Engineering a nanobody against DsrF

The target was DsrF, an intracellular sulfur oxidation protein from Oceanospirillales. The site was a mostly helical surface, with nonpolar side chains among charged ones and short loops alongside.

Target sequence: MASLCILSSHTPYGSTLVRDGIETLLVAASYDLDTALVALGPGILQLLKEQAPDALPGKNTSSMLMALELYGVESVYVCQEDLHEYGLTCEDLLIETKAIARSELAGLLSSFDHVLNF

Starting nanobody sequence: QVQLVESGGGLAKPGGSLRLSCVATGTSVRFAAGGWYRQAPGKDRELVAEIIRRRPAKYADSVKGRFTISRDDAKNAVYLQMSDLKSEDTAVYYCNIIIVDIRSPDFDPYDYWGQGTRVTVSS

Modelled complex:
Amino acid sequence: MASLCILSSHTPYGSTLVRDGIETLLVAASYDLDTALVALGPGILQLLKEQAPDALPGKNTSSMLMALELYGVESVYVCQEDLHEYGLTCEDLLIETKAIARSELAGLLSSFDHVLNF
Amino acid sequence: QVQLVESGGGLAKPGGSLRLSCVATGTSVRFAAGGWYRQAPGKDRELVAEIIRRRPAKYADSVKGRFTISRDDAKNAVYLQMSDLKSEDTAVYYCNIIIVDIRSPDFDPYDYWGQGTRVTVSS
């Protein structure tokens, strides 16, 4: 089975890059590819619980993340160092994630057949 | 627009078999979950079977061992194979499909319902 990792490294605010990444992930999962999301730097902000009241018009982060669960996307990773730089823990995030050290990222990414950066 | 095309119902004798089909069109994303509900005259709609990605199929107790739900991802379809039919299986069967609308801003998951397919089991 082919595998795809979506690497999400851009802010969810002011661009469509995060949305484009989630769309690609959902389409791939709907065709039963092995899928994962890896959030780095500003990309981790898409996973925060408490941004919804002031979110961009038309954006509903919890609906997006529920769609991931519905399609069976269970491999969601966050960079541990970047999480700490924002003063966050995995408990601040909307869904269950696995924190991964920056030193482990290359190994994780190389384990996928395809990695797409958004 | 997403549309559901149902087929396969009709008249059967007790102990017989029917295969219901439900095909979702108008979307490039395959469905996340599919199911069949039924409603007999004067009764509430009840779940018969459901299939969700990466999870075991779920069945009403009254149909376990007799009905099998399956999906065909190439056709974006869900099927209900009904075997050993009984008169109590007489109902209108409704397909239910859950699909994420990738054109919506938030990827909202939506329930879609078929128009209903009559199944009559009589001697």

Each effect reported here rests on how a predictive model scored the interface, so structures and outcomes alike were computed, not measured. Residues are numbered sequentially along each chain, not by an antibody scheme.

In the starting model, the nanobody's CDR3 lay against target R19, I22, E23, L26, M64, A67, L70 and Y71, while CDR1 and CDR2 met the region around target S30, Y31 and D32. Every replacement was made in the nanobody, and each mutant was compared with the parent sequence, meaning the best design up to that point.

1. R53H was disfavored by the calculation. In CDR2, R53 had formed a salt bridge with target D32, hydrogen-bonded to the backbone of target S30 and rested against target S30 and Y71. Histidine is shorter and mostly uncharged, so it may have been unable to maintain this starting arrangement, although the mutant could not be placed reliably enough to tell. The parent sequence was kept.

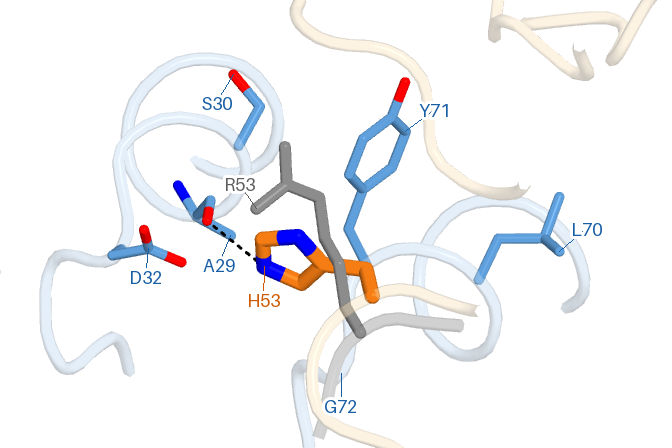
R53H is shown near target S30, D32 and Y71, with the old side chain in gray, the new one in orange and target residues in blue. Here and below, any dashes link polar atoms that lie close in one sampled model; the text follows the consensus of the predictions, so the two can differ.

2. D106F left computed binding about the same. D106, in CDR3, had shared a main-chain hydrogen bond with target M64. Phenylalanine instead lay against target N60 and bonded through its backbone to target S63. The exchange appeared to be an even one, and it was not adopted.

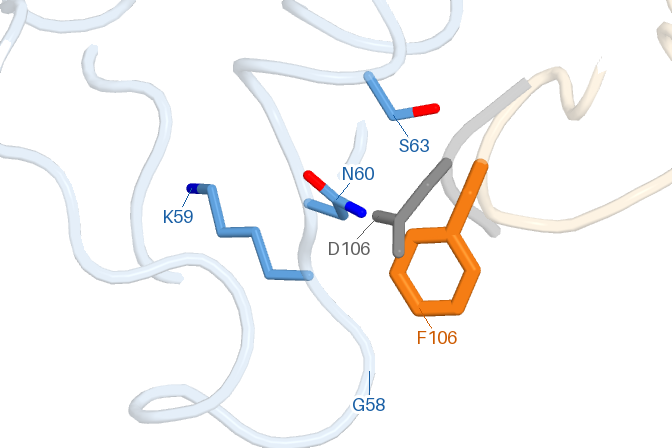
D106F is shown with target G58, K59, N60 and S63.

3. S104F was expected to reduce affinity. The backbone of S104, in CDR3, had hydrogen-bonded to target R19, but the mutant's position on the target was uncertain. A bulky ring may have disturbed the shape of the loop, though no modelled contact established this. Serine stayed.

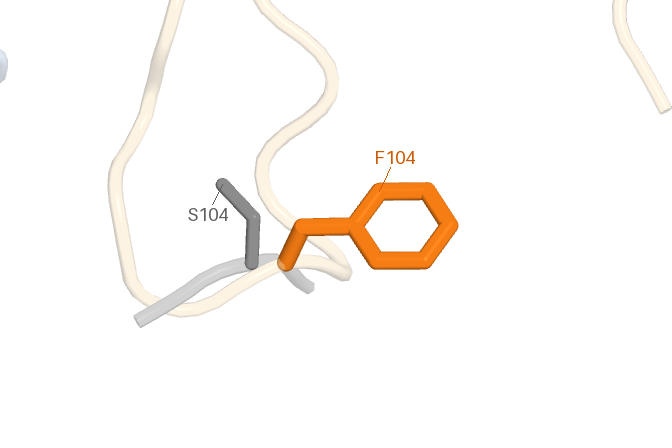
S104F is shown with no target residue near enough to be drawn.

4. R103D was neither superior nor inferior by the score. Both arginine and aspartate at this CDR3 position only grazed target R19, which may explain why reversing the charge mattered so little. The parent sequence was unchanged.

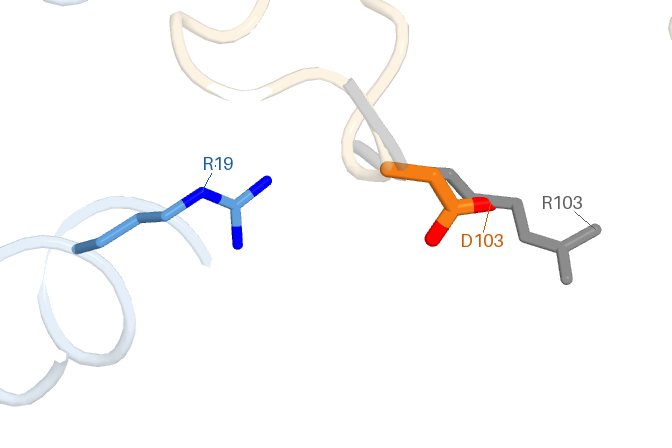
R103D is shown beside target R19.

5. With F107M, computed binding held steady. The ring of F107, in CDR3, had nestled among target R19, I22, E23, L26 and M64, and methionine still reached R19, E23 and M64 of that group. A flexible hydrophobic side chain apparently filled enough of the space to substitute, but it offered no advantage and phenylalanine was retained.

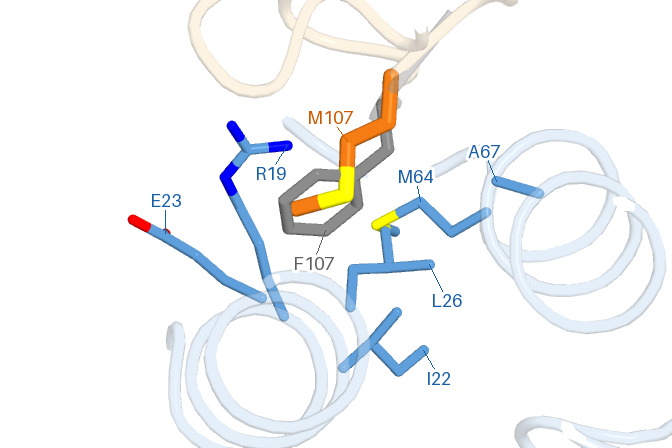
F107M is shown among target R19, I22, E23, L26 and M64.

6. R103Y+P109R was expected to enhance affinity. Where R103 had hardly met the target, Y103 lay against target E23 and V27 and made a backbone hydrogen bond to target R19. Further along CDR3, P109 had touched target L70, whereas R109 leaned on target M66. Nanobody I102 also gained contact with target L26, while CDR1 lost its contacts from V29 and R30 to target Y71. An aromatic ring plausibly suited the nonpolar surface of valine, but this mutant alone could not divide the credit. Both replacements entered the parent sequence.

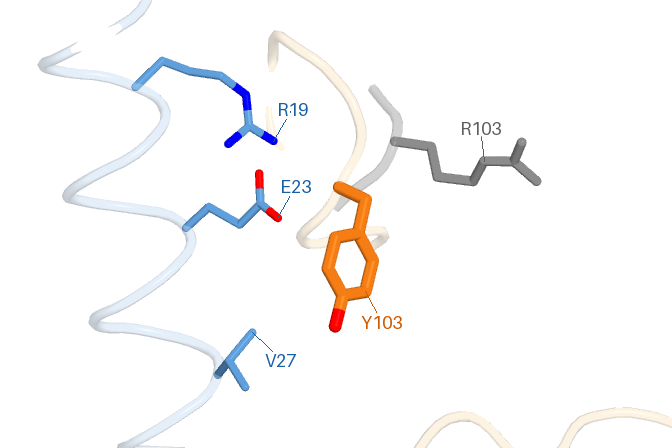
R103Y is shown with target R19, E23 and V27.

7. Computed binding went down with R30F. In CDR1, R30 had hydrogen-bonded to the backbone of target S30 and lain against target Y31. Phenylalanine kept the tyrosine contact but has no side-chain donor for the bond, and nanobody Y103 also lost contact with target E23. The position seemed to need polar character as well as bulk, and R30 was kept.

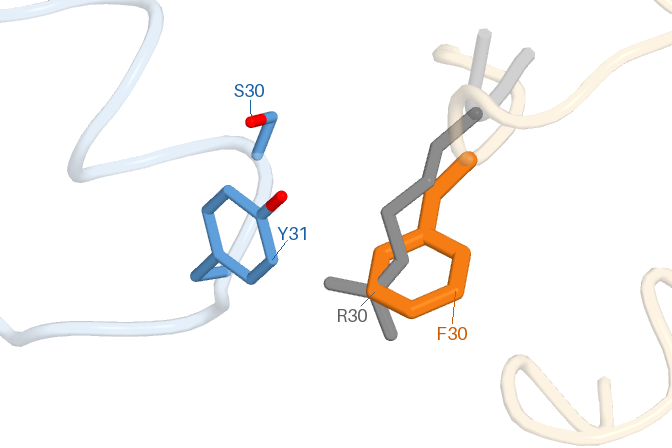
R30F is shown next to target S30 and Y31.

8. R30Y+R53L was strongly disfavored by the calculation. Both arginines had hydrogen-bonded to the backbone of target S30, and R53 had also paired with target D32. The mutant had no dependable modelled placement. Removing both positive charges near an acidic residue was a plausible cause, but the effects of the individual replacements could not be separated. Neither was carried forward.

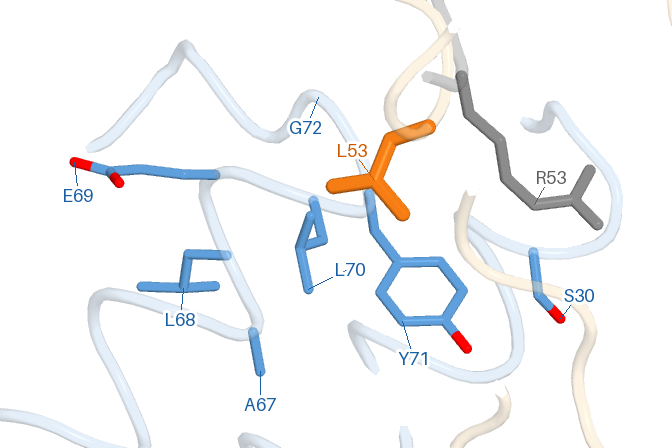
R53L is shown near target S30, L70 and Y71, with the mutant superimposed on the pose of the parent sequence.

9. A33R was superior by the score. The small A33, in CDR1, had only brushed target L70, whereas arginine reached target E69 and formed a salt bridge. Its neighbors shifted too: nanobody F31 settled against target S30 and Y71, and nanobody I52 against target E69, while nanobody R30, A32 and R53 gave up some earlier contacts. The gain probably reflected the new charge pair, this repacking, or both. A33R joined the parent sequence.

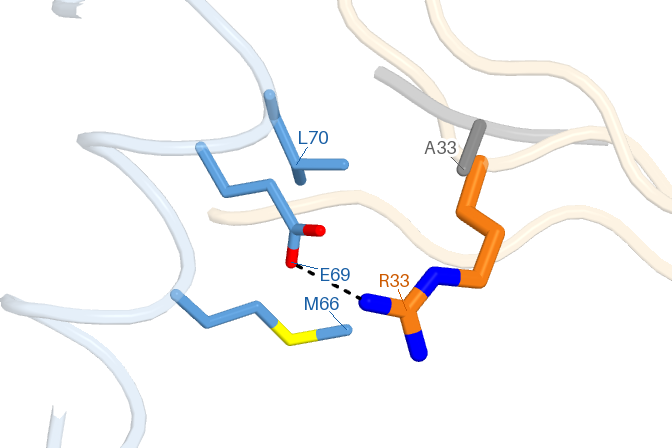
A33R is shown with target M66, E69 and L70, with the earlier nanobody superimposed on the new pose.

10. R53T+D106L made no appreciable difference to computed binding. R53 had held a salt bridge with target D32 and a hydrogen bond to the backbone of target Y71, while threonine merely skimmed target L70. Leucine lay against target N60, which D106 had scarcely reached. Either the replacements offset each other, or R53 mattered less in the rearranged interface than at the start. The parent sequence was retained.

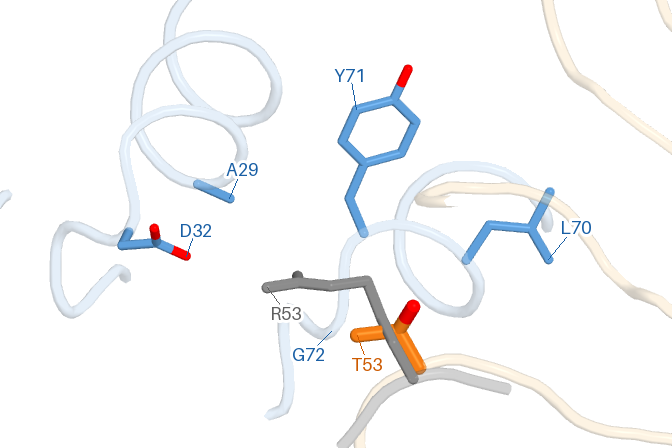
R53T is shown near target D32, L70 and Y71.

11. D106K was expected to leave affinity about the same. Aspartate had been only marginally in contact with the target loop from G58 to N60, and lysine was just as loosely associated with target N60 and S63. Neither charge appeared to have a close partner, and D106 remained.

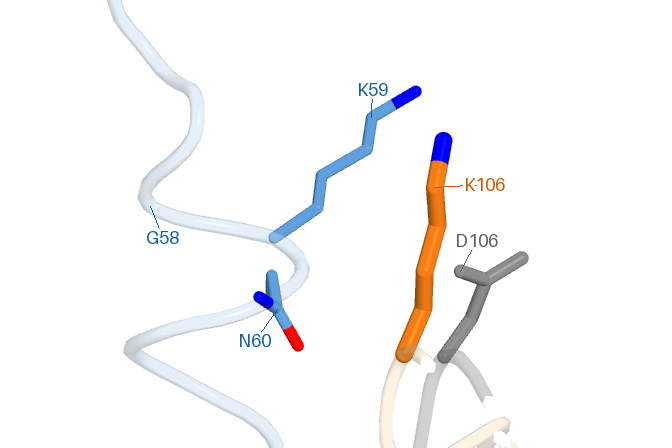
D106K is shown beside target G58, K59 and N60.

12. Computed binding went up with R54N. R54, in CDR2, had formed a salt bridge with target D32, yet asparagine made no consistent contact, and nanobody R53 also lost its hydrogen bond to the backbone of target Y71. The contacts did not explain the gain. One possibility was relief of charge crowding among nanobody R53, R54 and R55. R54N was taken into the parent sequence.

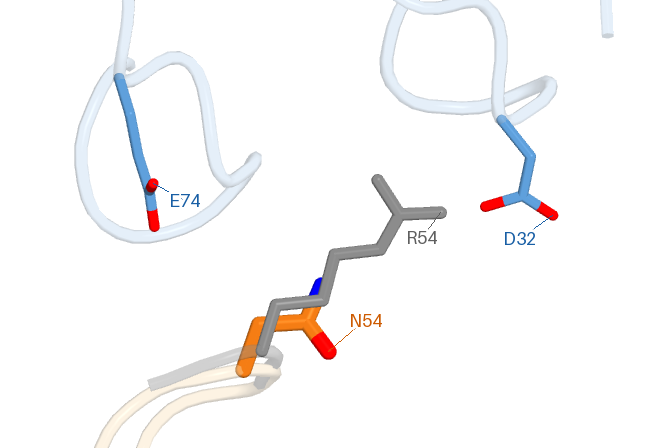
R54N is shown with target D32 and E74.

13. V100F was inferior by the score. V100, in CDR3, had fitted against target M66 and A67. Phenylalanine touched these and also target S63 and L70, but nanobody I98 and R109 both lost their hold on target M66. The larger ring probably gained its contacts by displacing its neighbors, so a wider footprint for one residue did not help the interface as a whole. Valine was kept.

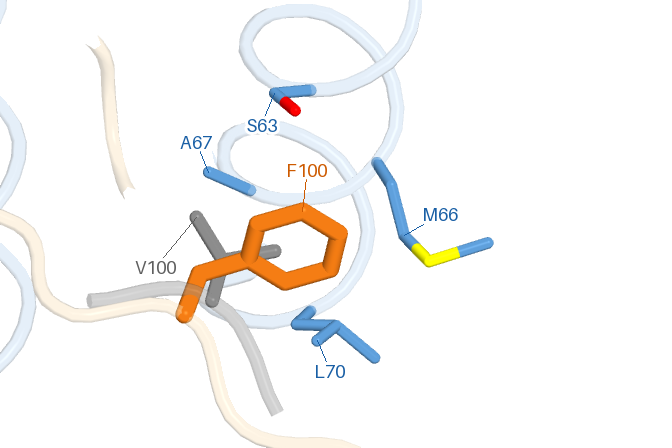
V100F is shown against target S63, M66, A67 and L70.

14. The calculation was indifferent to N54A+Y103F. Alanine only just reached target G72 and E74, from a position where asparagine had lacked a stable partner. F103 preserved the tyrosine's contact with target V27 and added target E23, although nanobody I102 lost touch with V27. This suggested that neither the amide of N54 nor the hydroxyl of Y103 was essential. The pair was not adopted.

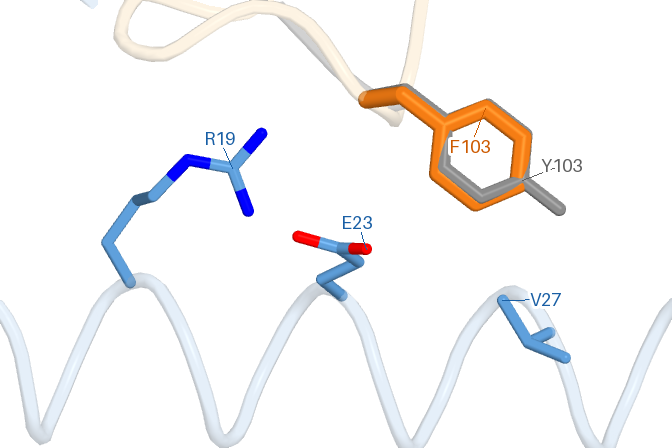
Y103F is shown with target R19, E23 and V27.

15. F107D was expected to reduce affinity. F107 had been seated among target R19, I22, S63 and M64, with a backbone hydrogen bond to S63. Aspartate lost these contacts and brought a negative charge close to target E23, and nanobody I102 lost its backbone bond to target R19. Since methionine had been tolerated earlier, the likely causes were lost hydrophobic bulk and charge repulsion, more than the absence of a ring. F107 stayed.

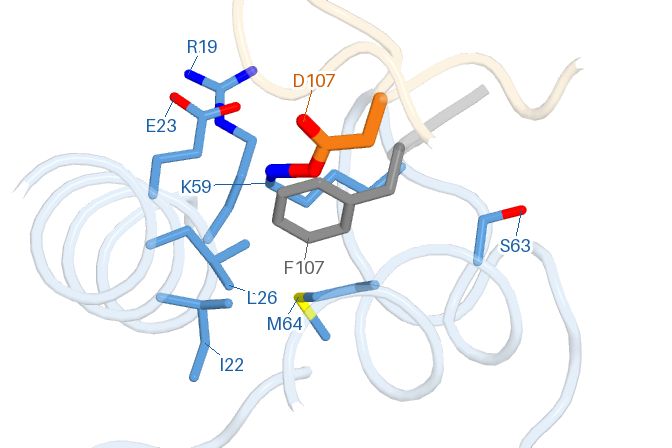
F107D is shown among target R19, I22, E23, S63 and M64.

16. I102L+D106R was disfavored by the calculation. Leucine kept the contacts of I102 with target L26, V27 and Y71, but not its backbone hydrogen bond to target R19. D106 had by now been bonded to the backbone of target G58, whereas arginine lay against target N60 and the similarly charged K59. Nanobody F107 gained contact with target E23 but lost its bond to target S63. Lost hydrogen bonds or repulsion could have been responsible, and neither replacement could be singled out. Both were set aside.

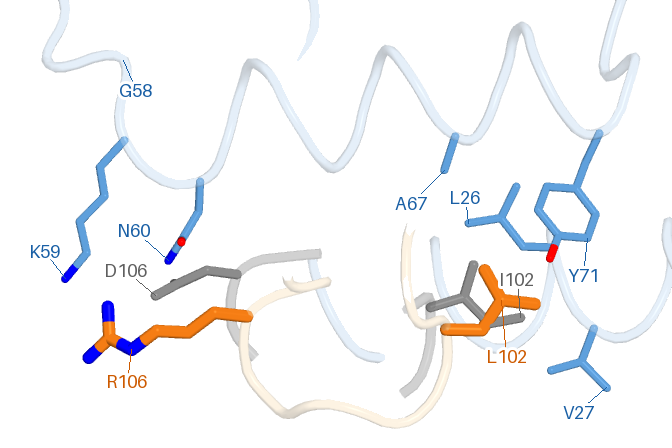
I102L+D106R is shown with target L26, V27, G58, K59, N60 and Y71.

17. R109P, a return to the starting residue, left computed binding essentially level. Arginine had rested on target M66, while proline made only glancing contact with target S63 and M66, and nanobody F107 picked up target E23 and L26. This suggested that R103Y had supplied most of the gain in mutant 6, although the surrounding sequence had since changed. R109 was retained.

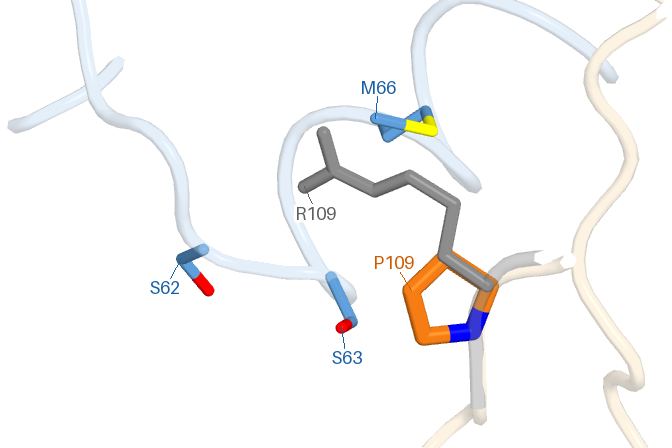
R109P is shown near target S62, S63 and M66.

The best design was mutant 12, which carried A33R+R54N+R103Y+P109R. It was far superior to the starting nanobody by the score, and its interface was predicted with moderate confidence.

Final nanobody sequence: QVQLVESGGGLAKPGGSLRLSCVATGTSVRFARGGWYRQAPGKDRELVAEIIRNRPAKYADSVKGRFTISRDDAKNAVYLQMSDLKSEDTAVYYCNIIIVDIYSPDFDRYDYWGQGTRVTVSS

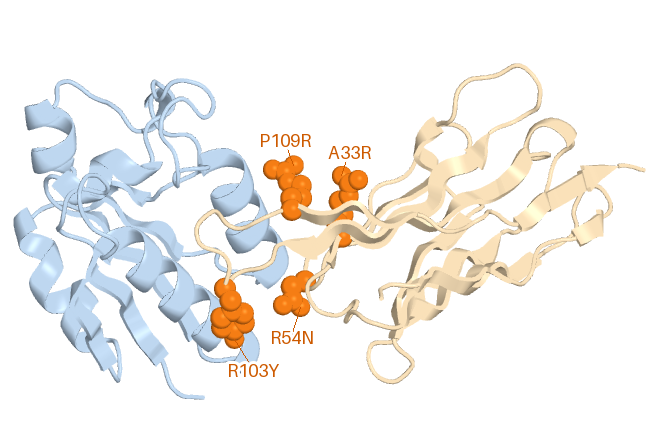
The whole final complex is shown with the target in pale blue, the nanobody in pale orange and the side chains that differ from the start as orange spheres.

The predictions favored a binder with a largely hydrophobic CDR3. Position 107 called for a sizable nonpolar side chain, phenylalanine or methionine, near target R19 and M64. Position 103 suited an aromatic ring against target V27, beside nanobody I102 on target L26, V27 and Y71. A compact valine at 100 appeared to leave room for nanobody I98 and R109 on target M66. The backbones of nanobody I102, S104 and P105 all bonded to target R19, so the shape of the loop probably mattered along with its side chains.

Around this core, the predictions favored positive charge at selected positions. In the final model, nanobody R30 and R53 paired with target D32, while nanobody F31 and I52 covered target Y71 and L70, respectively. Arginine was preferred to alanine at 33, although the final salt bridge to target E69 came from nanobody R55. Position 54 did better with a small neutral residue, and positions 106 and 109 were comparatively tolerant. The replacements to avoid, by the calculation, were phenylalanine at 30, 100 or 104, histidine at 53, aspartate at 107, the pair I102L+D106R and, above all, the joint loss of arginines in R30Y+R53L.